The site on this PH domain-containing protein mixes two kinds of chemistry. A long helix exposes hydrophobic side chains interspersed with charged ones, and a smaller nonpolar patch lies on nearby strands. A binder has to cover the greasy surface while accommodating the charges around it.

Target sequence: MKLNERSVAHYATCDSPPDKTGFLFKKGERNTAYHRRWFVLKGNMLFYFEDRDSREPIGVIVLEGCTVELCDSVEEFAFAIKFDCAKSRVYKLVAESQASMESWVKALSRASFDYMRLVVKELERQLEEIQEAAGGRWRWAAGKAQTIPA

Starting binder, a 69-residue minibinder with three helices: SLKERLEKIEEILEEIRKEFFEQMYINFRLAQSNPEFAEIFGSPRYKRLPAEVYDKITRLGSFVKEALQ

Here is the predicted structure of the unmutated complex.
Amino acid sequence: MKLNERSVAHYATCDSPPDKTGFLFKKGERNTAYHRRWFVLKGNMLFYFEDRDSREPIGVIVLEGCTVELCDSVEEFAFAIKFDCAKSRVYKLVAESQASMESWVKALSRASFDYMRLVVKELERQLEEIQEAAGGRWRWAAGKAQTIPA
Amino acid sequence: SLKERLEKIEEILEEIRKEFFEQMYINFRLAQSNPEFAEIFGSPRYKRLPAEVYDKITRLGSFVKEALQ
């Protein structure tokens, strides 16, 4: 998803620390040549700049409703960010090494509320397991036999 | 032990809770300063999912905290 450059410049340069930064090669919008871009991951937003010293980002990718997949392409260390919506958007990226590619794919895959939901769902499953092991007869807390809302 | 398992779950929940509120704060600041972000974060998709995560973090956090008392 593309945003207005003015709208992304303020956040991309503000005081919040980035989660990950680095160079990646990005394929142009019309499936043209790859261009080397400086990437800045902040929360669920992936900003990219023409250069490390650029004061305004070229664009932003909001990492919701997407998957990160390895590419079957001629370029080594290629991966893509694919969006699930109609007119699926695809961003093709190439890292400088296998380690860089793996690190980026991991960071981008974890950058969403969908990921947080999956983690919390797994913790819920673990709590249910603990409760079952403890006999499965009550809610936790001494003296508090509370009714769970239906 | 059950206590140790509960303490680990509490630790991970607190990490997720911290990350969640940091992201919500960022989204709020962007929406306050920029109409394009306000439109995106105000859409049903971007409102419903954070609400689901918040509800679950809160309910599980309360449960684990009480269980550890």
């Amino acid at each position: 998803m593309k945003l207005n450059e003015r709208s992304v410049a303020h956040y991309a340069t503000c005081d919040s620390p980035p989660d990950k930064t680095g160079f990646l090669f990005k394929k142009g919008e019309r499936n043209t040549a790859y261009h080397r871009r400086w990437f800045v991951l902040k929360g669920n937003m992936l900003f990219y700049f023409e250069d490390r010293d650029s004061r305004e980002p070229i664009g932003v990718i909001v990492l919701e409703g997407c998957t990160v997949e390895l590419c079957d392409s001629v370029e080594e260390f290629a991966f893509a960010i694919k969006f699930d919506c109609a007119k699926s958007r695809v961003y093709k990226l190439v890292a400088e090494s296998q380690a860089s590619m793996e690190s980026w794919v991991k960071a981008l895959s974890r950058a969403s509320f969908d990921y947080m939901r999956l983690v919390v769902k797994e913790l819920e499953r673990q709590l249910e397991e603990i409760q079952e092991a403890a006999g499965g007869r009550w809610r936790w807390a001494a003296g508090k036999a509370q009714t769970i809302p239906a | 032990s059950l206590k140790e398992r509960l303490e680990k779950i509490e630790e991970i929940l607190e990490e997720i809770r911290k990350e969640f509120f940091e992201q919500m704060y960022i989204n709020f600041r962007l929406a306050q300063s920029n109409p394009e972000f306000a439109e995106i974060f105000g859409s049903p998709r971007y409102k419903r999912l954070p609400a689901e995560v918040y509800d679950k973090i809160t309910r599980l956090g309360s449960f684990v905290k009480e269980a550890l008392q």

All structures and changes in binding described here come from computation, and none was checked by experiment. Each design is compared with its parent, the best design up to that point.

## Design 1: I16->A/R45->K

Binder I16, in helix 1, rests on target V119, while R45, in helix 3, grazes target E64, G65 and D114. The pair is predicted to impair binding and is dropped. Neither new residue holds a steady contact. Lost hydrophobic coverage at position 16 is a plausible cause, though the mutations are not tested separately.

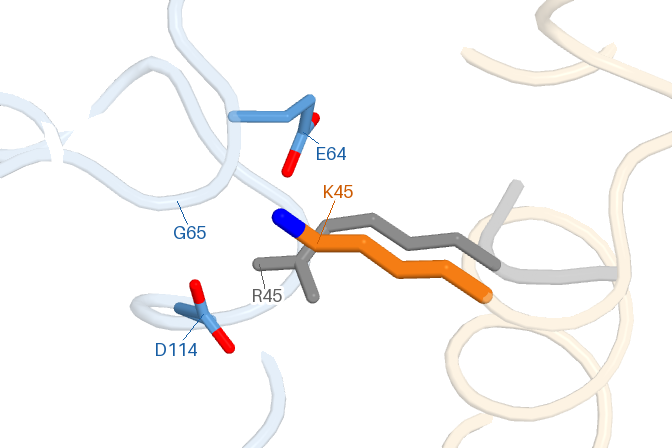
R45->K near target E64, G65 and D114; in the close-ups, the old side chain is gray, the new one orange and the target's residues blue. Dashes in these pictures mark polar contacts in a single prediction; a bond that most other predictions lack is treated as absent in the text.

## Design 2: L49->I

In helix 3, binder L49 lies against target F113, D114 and R117. Isoleucine leaves predicted binding about the same, so the parent stays. It keeps F113 and D114 but loses R117, suggesting that leucine's exact shape is not essential.

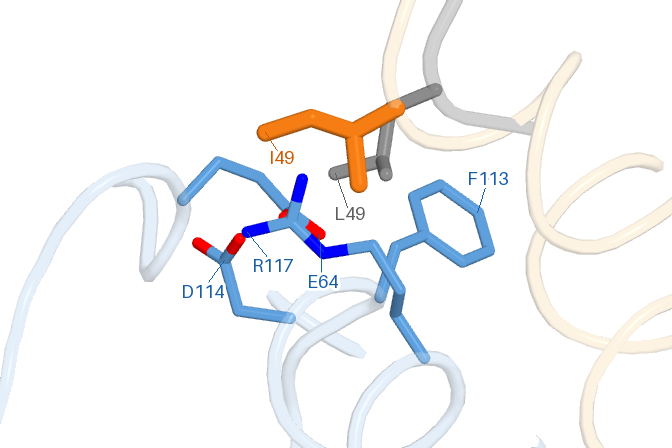
L49->I with target E64, F113, D114 and R117.

## Design 3: L49->E

The same leucine, on target F113, D114 and R117, becomes an acid. The calculation disfavors this, and it is discarded. The binder shifts, and E49 forms a salt bridge with target R110 but sits close to negative D114. Repulsion and lost packing on F113 probably outweigh the new ion pair.

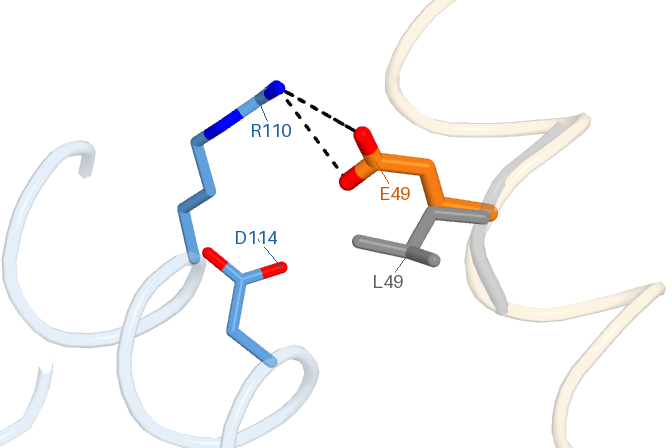
L49->E with target R110 and D114, the old binder overlaid on the new pose.

## Design 4: F41->L/L49->I

Binder F41, in helix 2, touches target M45, and L49 covers target F113, D114 and R117. The predicted effect is neutral, and neither mutation is kept. In a shifted pose, L41 has no stable partner, while I49 retains all three. The M45 contact from position 41 seems dispensable.

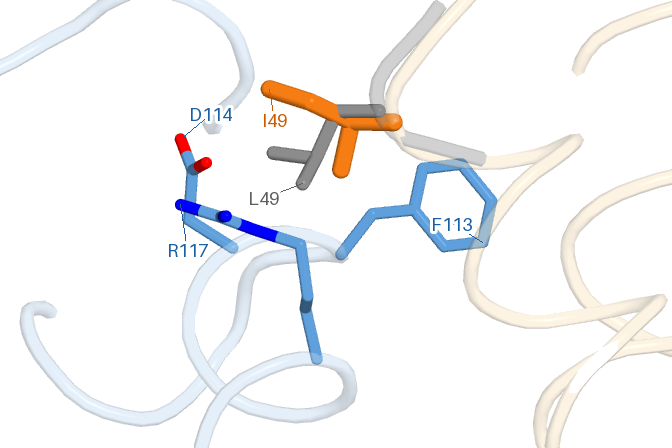
L49->I with target F113, D114 and R117, the old binder overlaid on the new pose.

## Design 5: F37->L/L60->I

Binder F37, in helix 2, spans target L3, V8 and M45, and L60, in helix 3, meets target E124 and L127. The calculation finds little difference, so the parent stands. The smaller L37 keeps only M45, whereas I60 adds target W140. Loss and gain may cancel.

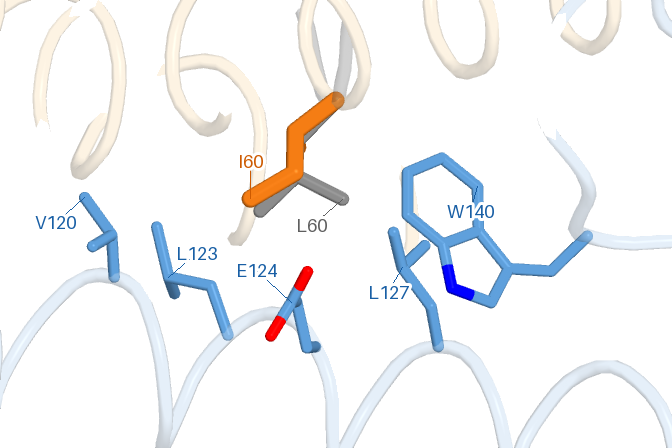
L60->I with target V120, L123, E124, L127 and W140.

## Design 6: S33->T/F63->E

Binder S33, at the end of helix 1, has no steady partner, and F63, in helix 3, leans on target L127 and W140. Together the mutations are predicted to improve binding, and this becomes the parent. T33 hydrogen-bonds to target S7, and E63 keeps L127 but gives up W140. Binder I16 and L60 also gain packing on target V120 and L123, respectively. The hydrogen bond or closer seating may help, but neither mutation can be credited alone.

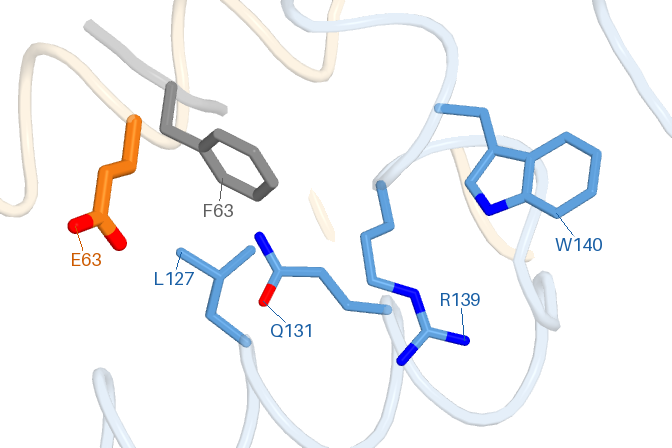
F63->E with target L127, Q131, R139 and W140.

## Design 7: I12->K/V64->I

Binder I12, in helix 1, contacts target L123, and V64, in helix 3, just brushes target L127. Predicted binding hardly moves, and the pair is set aside. K12 still lies on L123, presumably through its hydrocarbon stem. The larger I64 settles against L127 without evident net benefit.

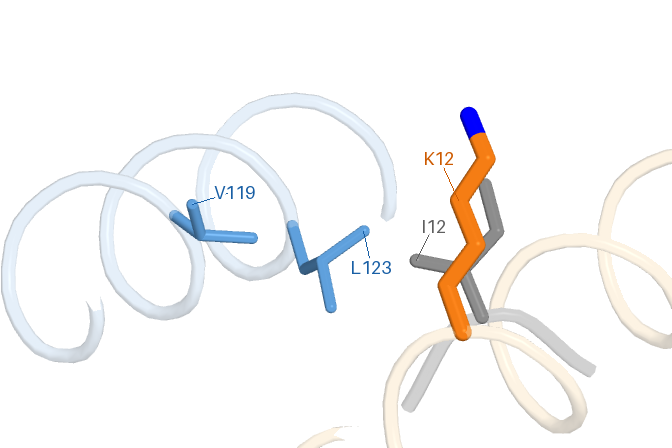
I12->K with target V119 and L123.

## Design 8: L49->F/K56->E

Both positions are in binder helix 3, with L49 on target F113, D114 and R117, and K56 on target V120. The combination is computed to be neutral and is not adopted. F49 only skims target E64 and F113, while E56 lies against R117. An acid beside that arginine might offset the weaker packing.

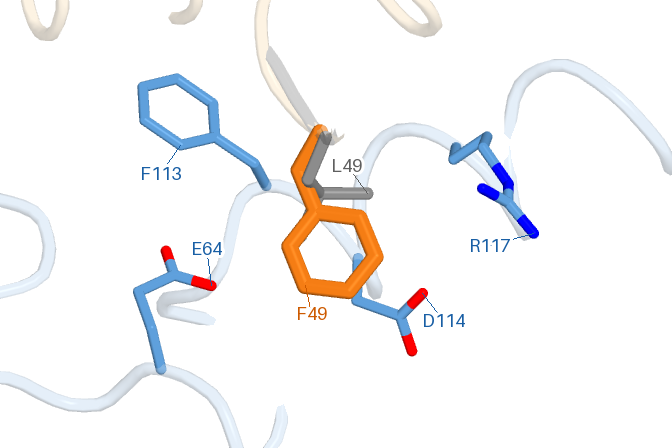
L49->F with target E64, F113, D114 and R117.

## Design 9: I16->T

Binder I16 now covers target M116, V119 and V120. Threonine has no clear predicted effect, so isoleucine stays. T16 retains only M116, while binder I57 picks up V120. Threonine's branched shape may preserve enough packing, unlike the alanine in design 1, although that design had a second mutation and a different parent.

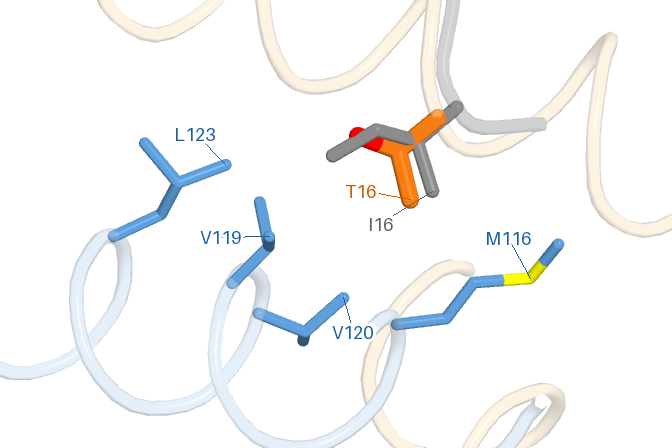
I16->T with target M116, V119, V120 and L123.

## Design 10: E19->D/I26->V

Two residues of binder helix 1 are shortened: E19, which grazes target M116, and I26, which rests on target Y11. The calculation is indifferent, and the parent is retained. Both contacts persist, so the extra carbon in each probably contributes little.

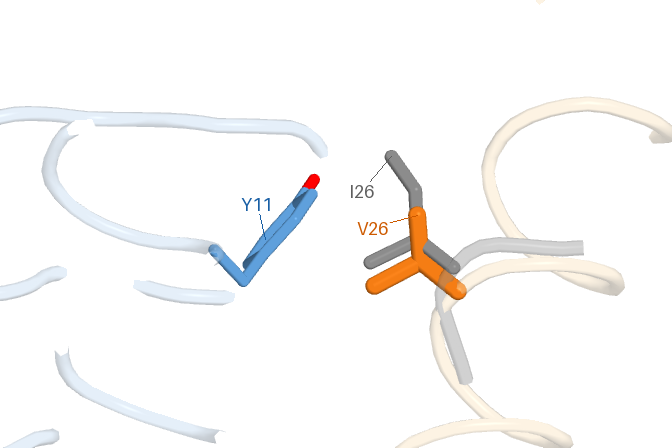
I26->V with target Y11.

## Design 11: N27->Y/E52->P

Binder N27, in helix 1, lightly touches target N44, M45 and F113. E52, in helix 3, packs against target R117 and forms a salt bridge with it. The predicted effect is negative, and the pair is rejected. Neither replacement keeps a steady contact, and binder L49, L60 and E63 each lose a partner. Proline removes the charge and may distort helix 3, though the tyrosine could also contribute.

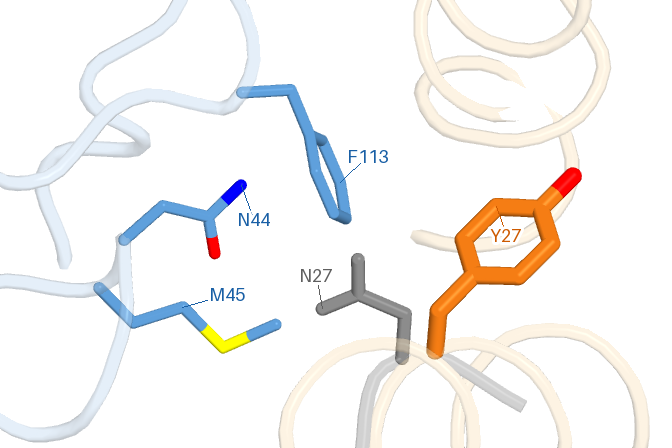
N27->Y with target N44, M45 and F113.

## Design 12: F41->S/L49->F

Binder F41 sits on target M45, and L49 on target F113, D114 and R117. Computed binding is essentially unchanged, and neither mutation goes forward. S41 loses contact, but binder I26 now reaches M45, and F49 keeps all three of leucine's partners. Position 41 again appears to matter little.

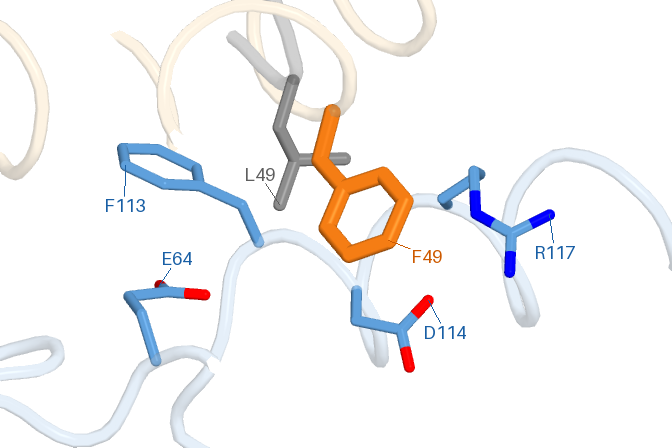
L49->F with target E64, F113, D114 and R117.

## Design 13: I12->S/L30->F

In binder helix 1, I12 touches target L123, and L30 touches target Y11 and M45. This design is computed to be on a par with the parent, which stays. S12 still meets L123. The pose shifts as F30 spreads over target V8, M45, V60 and V62, while binder T33 loses its hydrogen bond and F37 loses V8. The ring seems to redistribute contacts more than add to them.

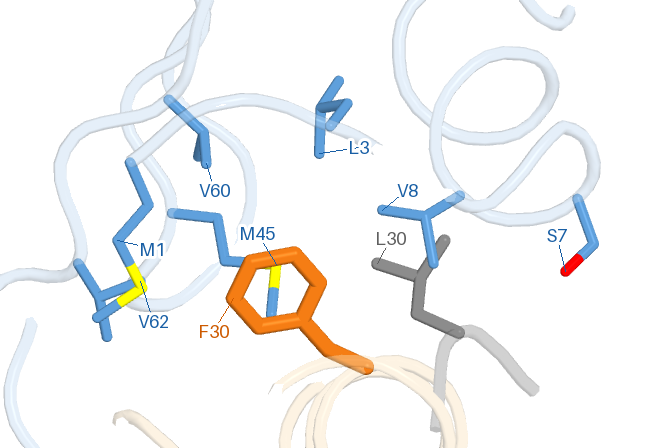
L30->F with target M1, L3, S7, V8, M45, V60 and V62.

## Design 14: L2->E/P50->V

Binder L2, at the start of helix 1, contacts target I130, and P50, in helix 3, contacts target F113. The calculation favors the pair, making this the new parent. Both replacements keep the same partners, so these contacts do not explain the gain. Glutamate generally suits a helix's N-terminus, and valine restores a backbone NH, so either might steady the binder.

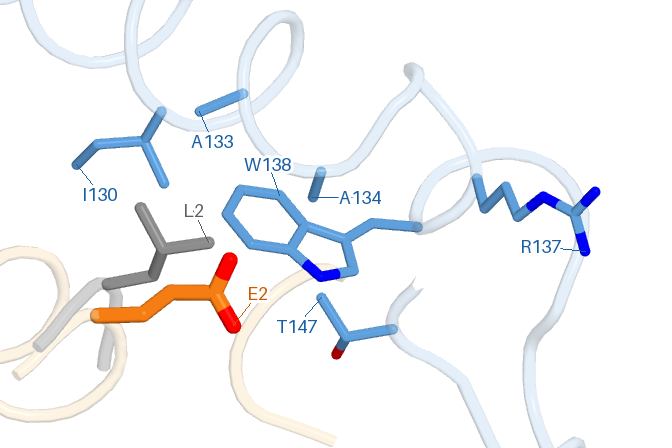
L2->E with target I130, A133, A134, R137, W138 and T147.

## Design 15: Y46->F

Binder Y46, in helix 3, lies against target F113. Removing its hydroxyl is computed to be favorable, and the mutation is carried forward. F46 keeps F113 and adds target E64, while binder L60 regains target L123, a contact lost in design 14. A wholly nonpolar ring may fit here without the cost of stripping water from a hydroxyl.

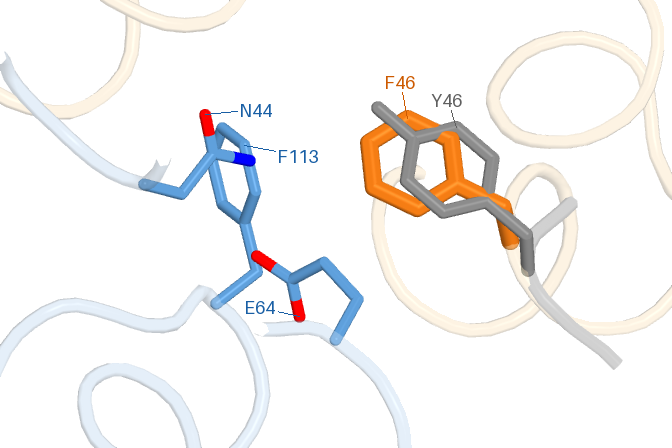
Y46->F with target N44, E64 and F113.

## Design 16: N34->S/L49->F

Binder N34, in the loop after helix 1, grazes target N4, E5 and V8, and L49 still covers target F113, D114 and R117. No appreciable change in binding is predicted, so the parent remains. S34 only brushes V8, and F49 keeps F113 and D114. Binder R45 loses both a salt bridge to D114 and an unfavorable approach to R117, changes that may balance.

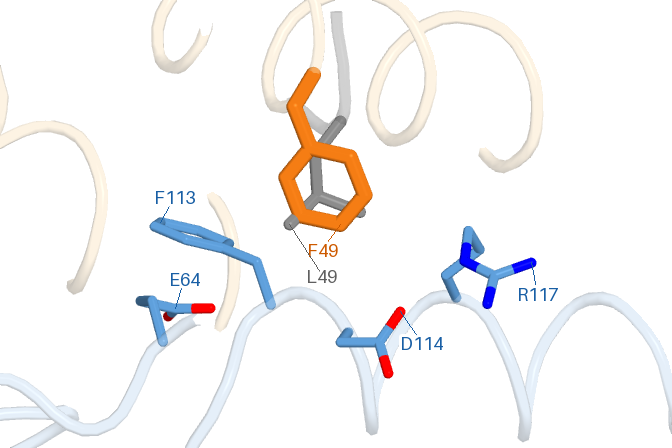
L49->F with target E64, F113, D114 and R117.

## What this target wants from a binder

The best is design 15, which carries L2->E/S33->T/Y46->F/P50->V/F63->E. It is predicted to bind far better than the starting design, and its interface is modelled with confidence.

Final sequence: SEKERLEKIEEILEEIRKEFFEQMYINFRLAQTNPEFAEIFGSPRFKRLVAEVYDKITRLGSEVKEALQ

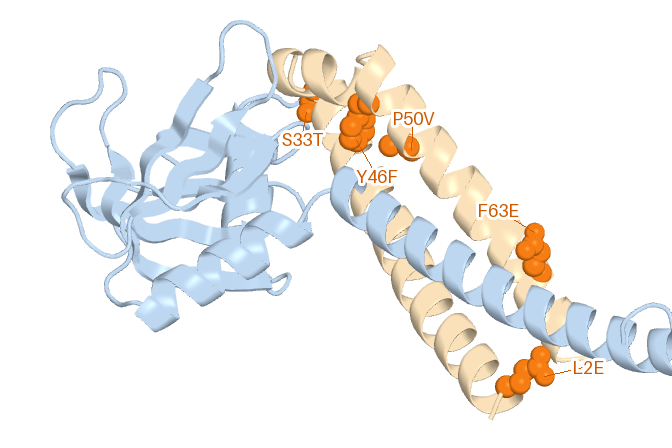
The whole final complex, with the target in pale blue, the binder in pale orange and side chains that differ from the start as orange spheres.

The predictions favor hydrophobic coverage of the long target helix. Binder F20, M24, F46 and L49 surround target F113, while L6, I9, L13, I16, V53, I57, L60 and V64 cover the stretch from target M116 to I130. Of these, only 16, 46, 49, 60 and 64 were varied. Phenylalanine is favored over tyrosine at 46. Position 49 accepts leucine, isoleucine or, in paired mutations, phenylalanine, and 16 tolerates threonine. On the smaller patch, nonpolar binder residues at 26, 30 and 37 cover target V8, Y11, M45, V60 and V62, with some latitude in size.

Polar partners line the edges in the best model. Binder R5 pairs with target E129, R45 with D114, E52 with R117, and K56 and R59 with E124, while N27 and T33 hydrogen-bond to target N44 and S7. Binder T33 with E63, and E2 with V50, are favored as pairs, their individual shares unknown.

The calculations argue against an acid at binder position 49, near target D114. They also disfavor I16->A/R45->K and N27->Y/E52->P, which suggests caution about stripping side-chain packing from position 16 or replacing the salt bridge at 52 with a proline.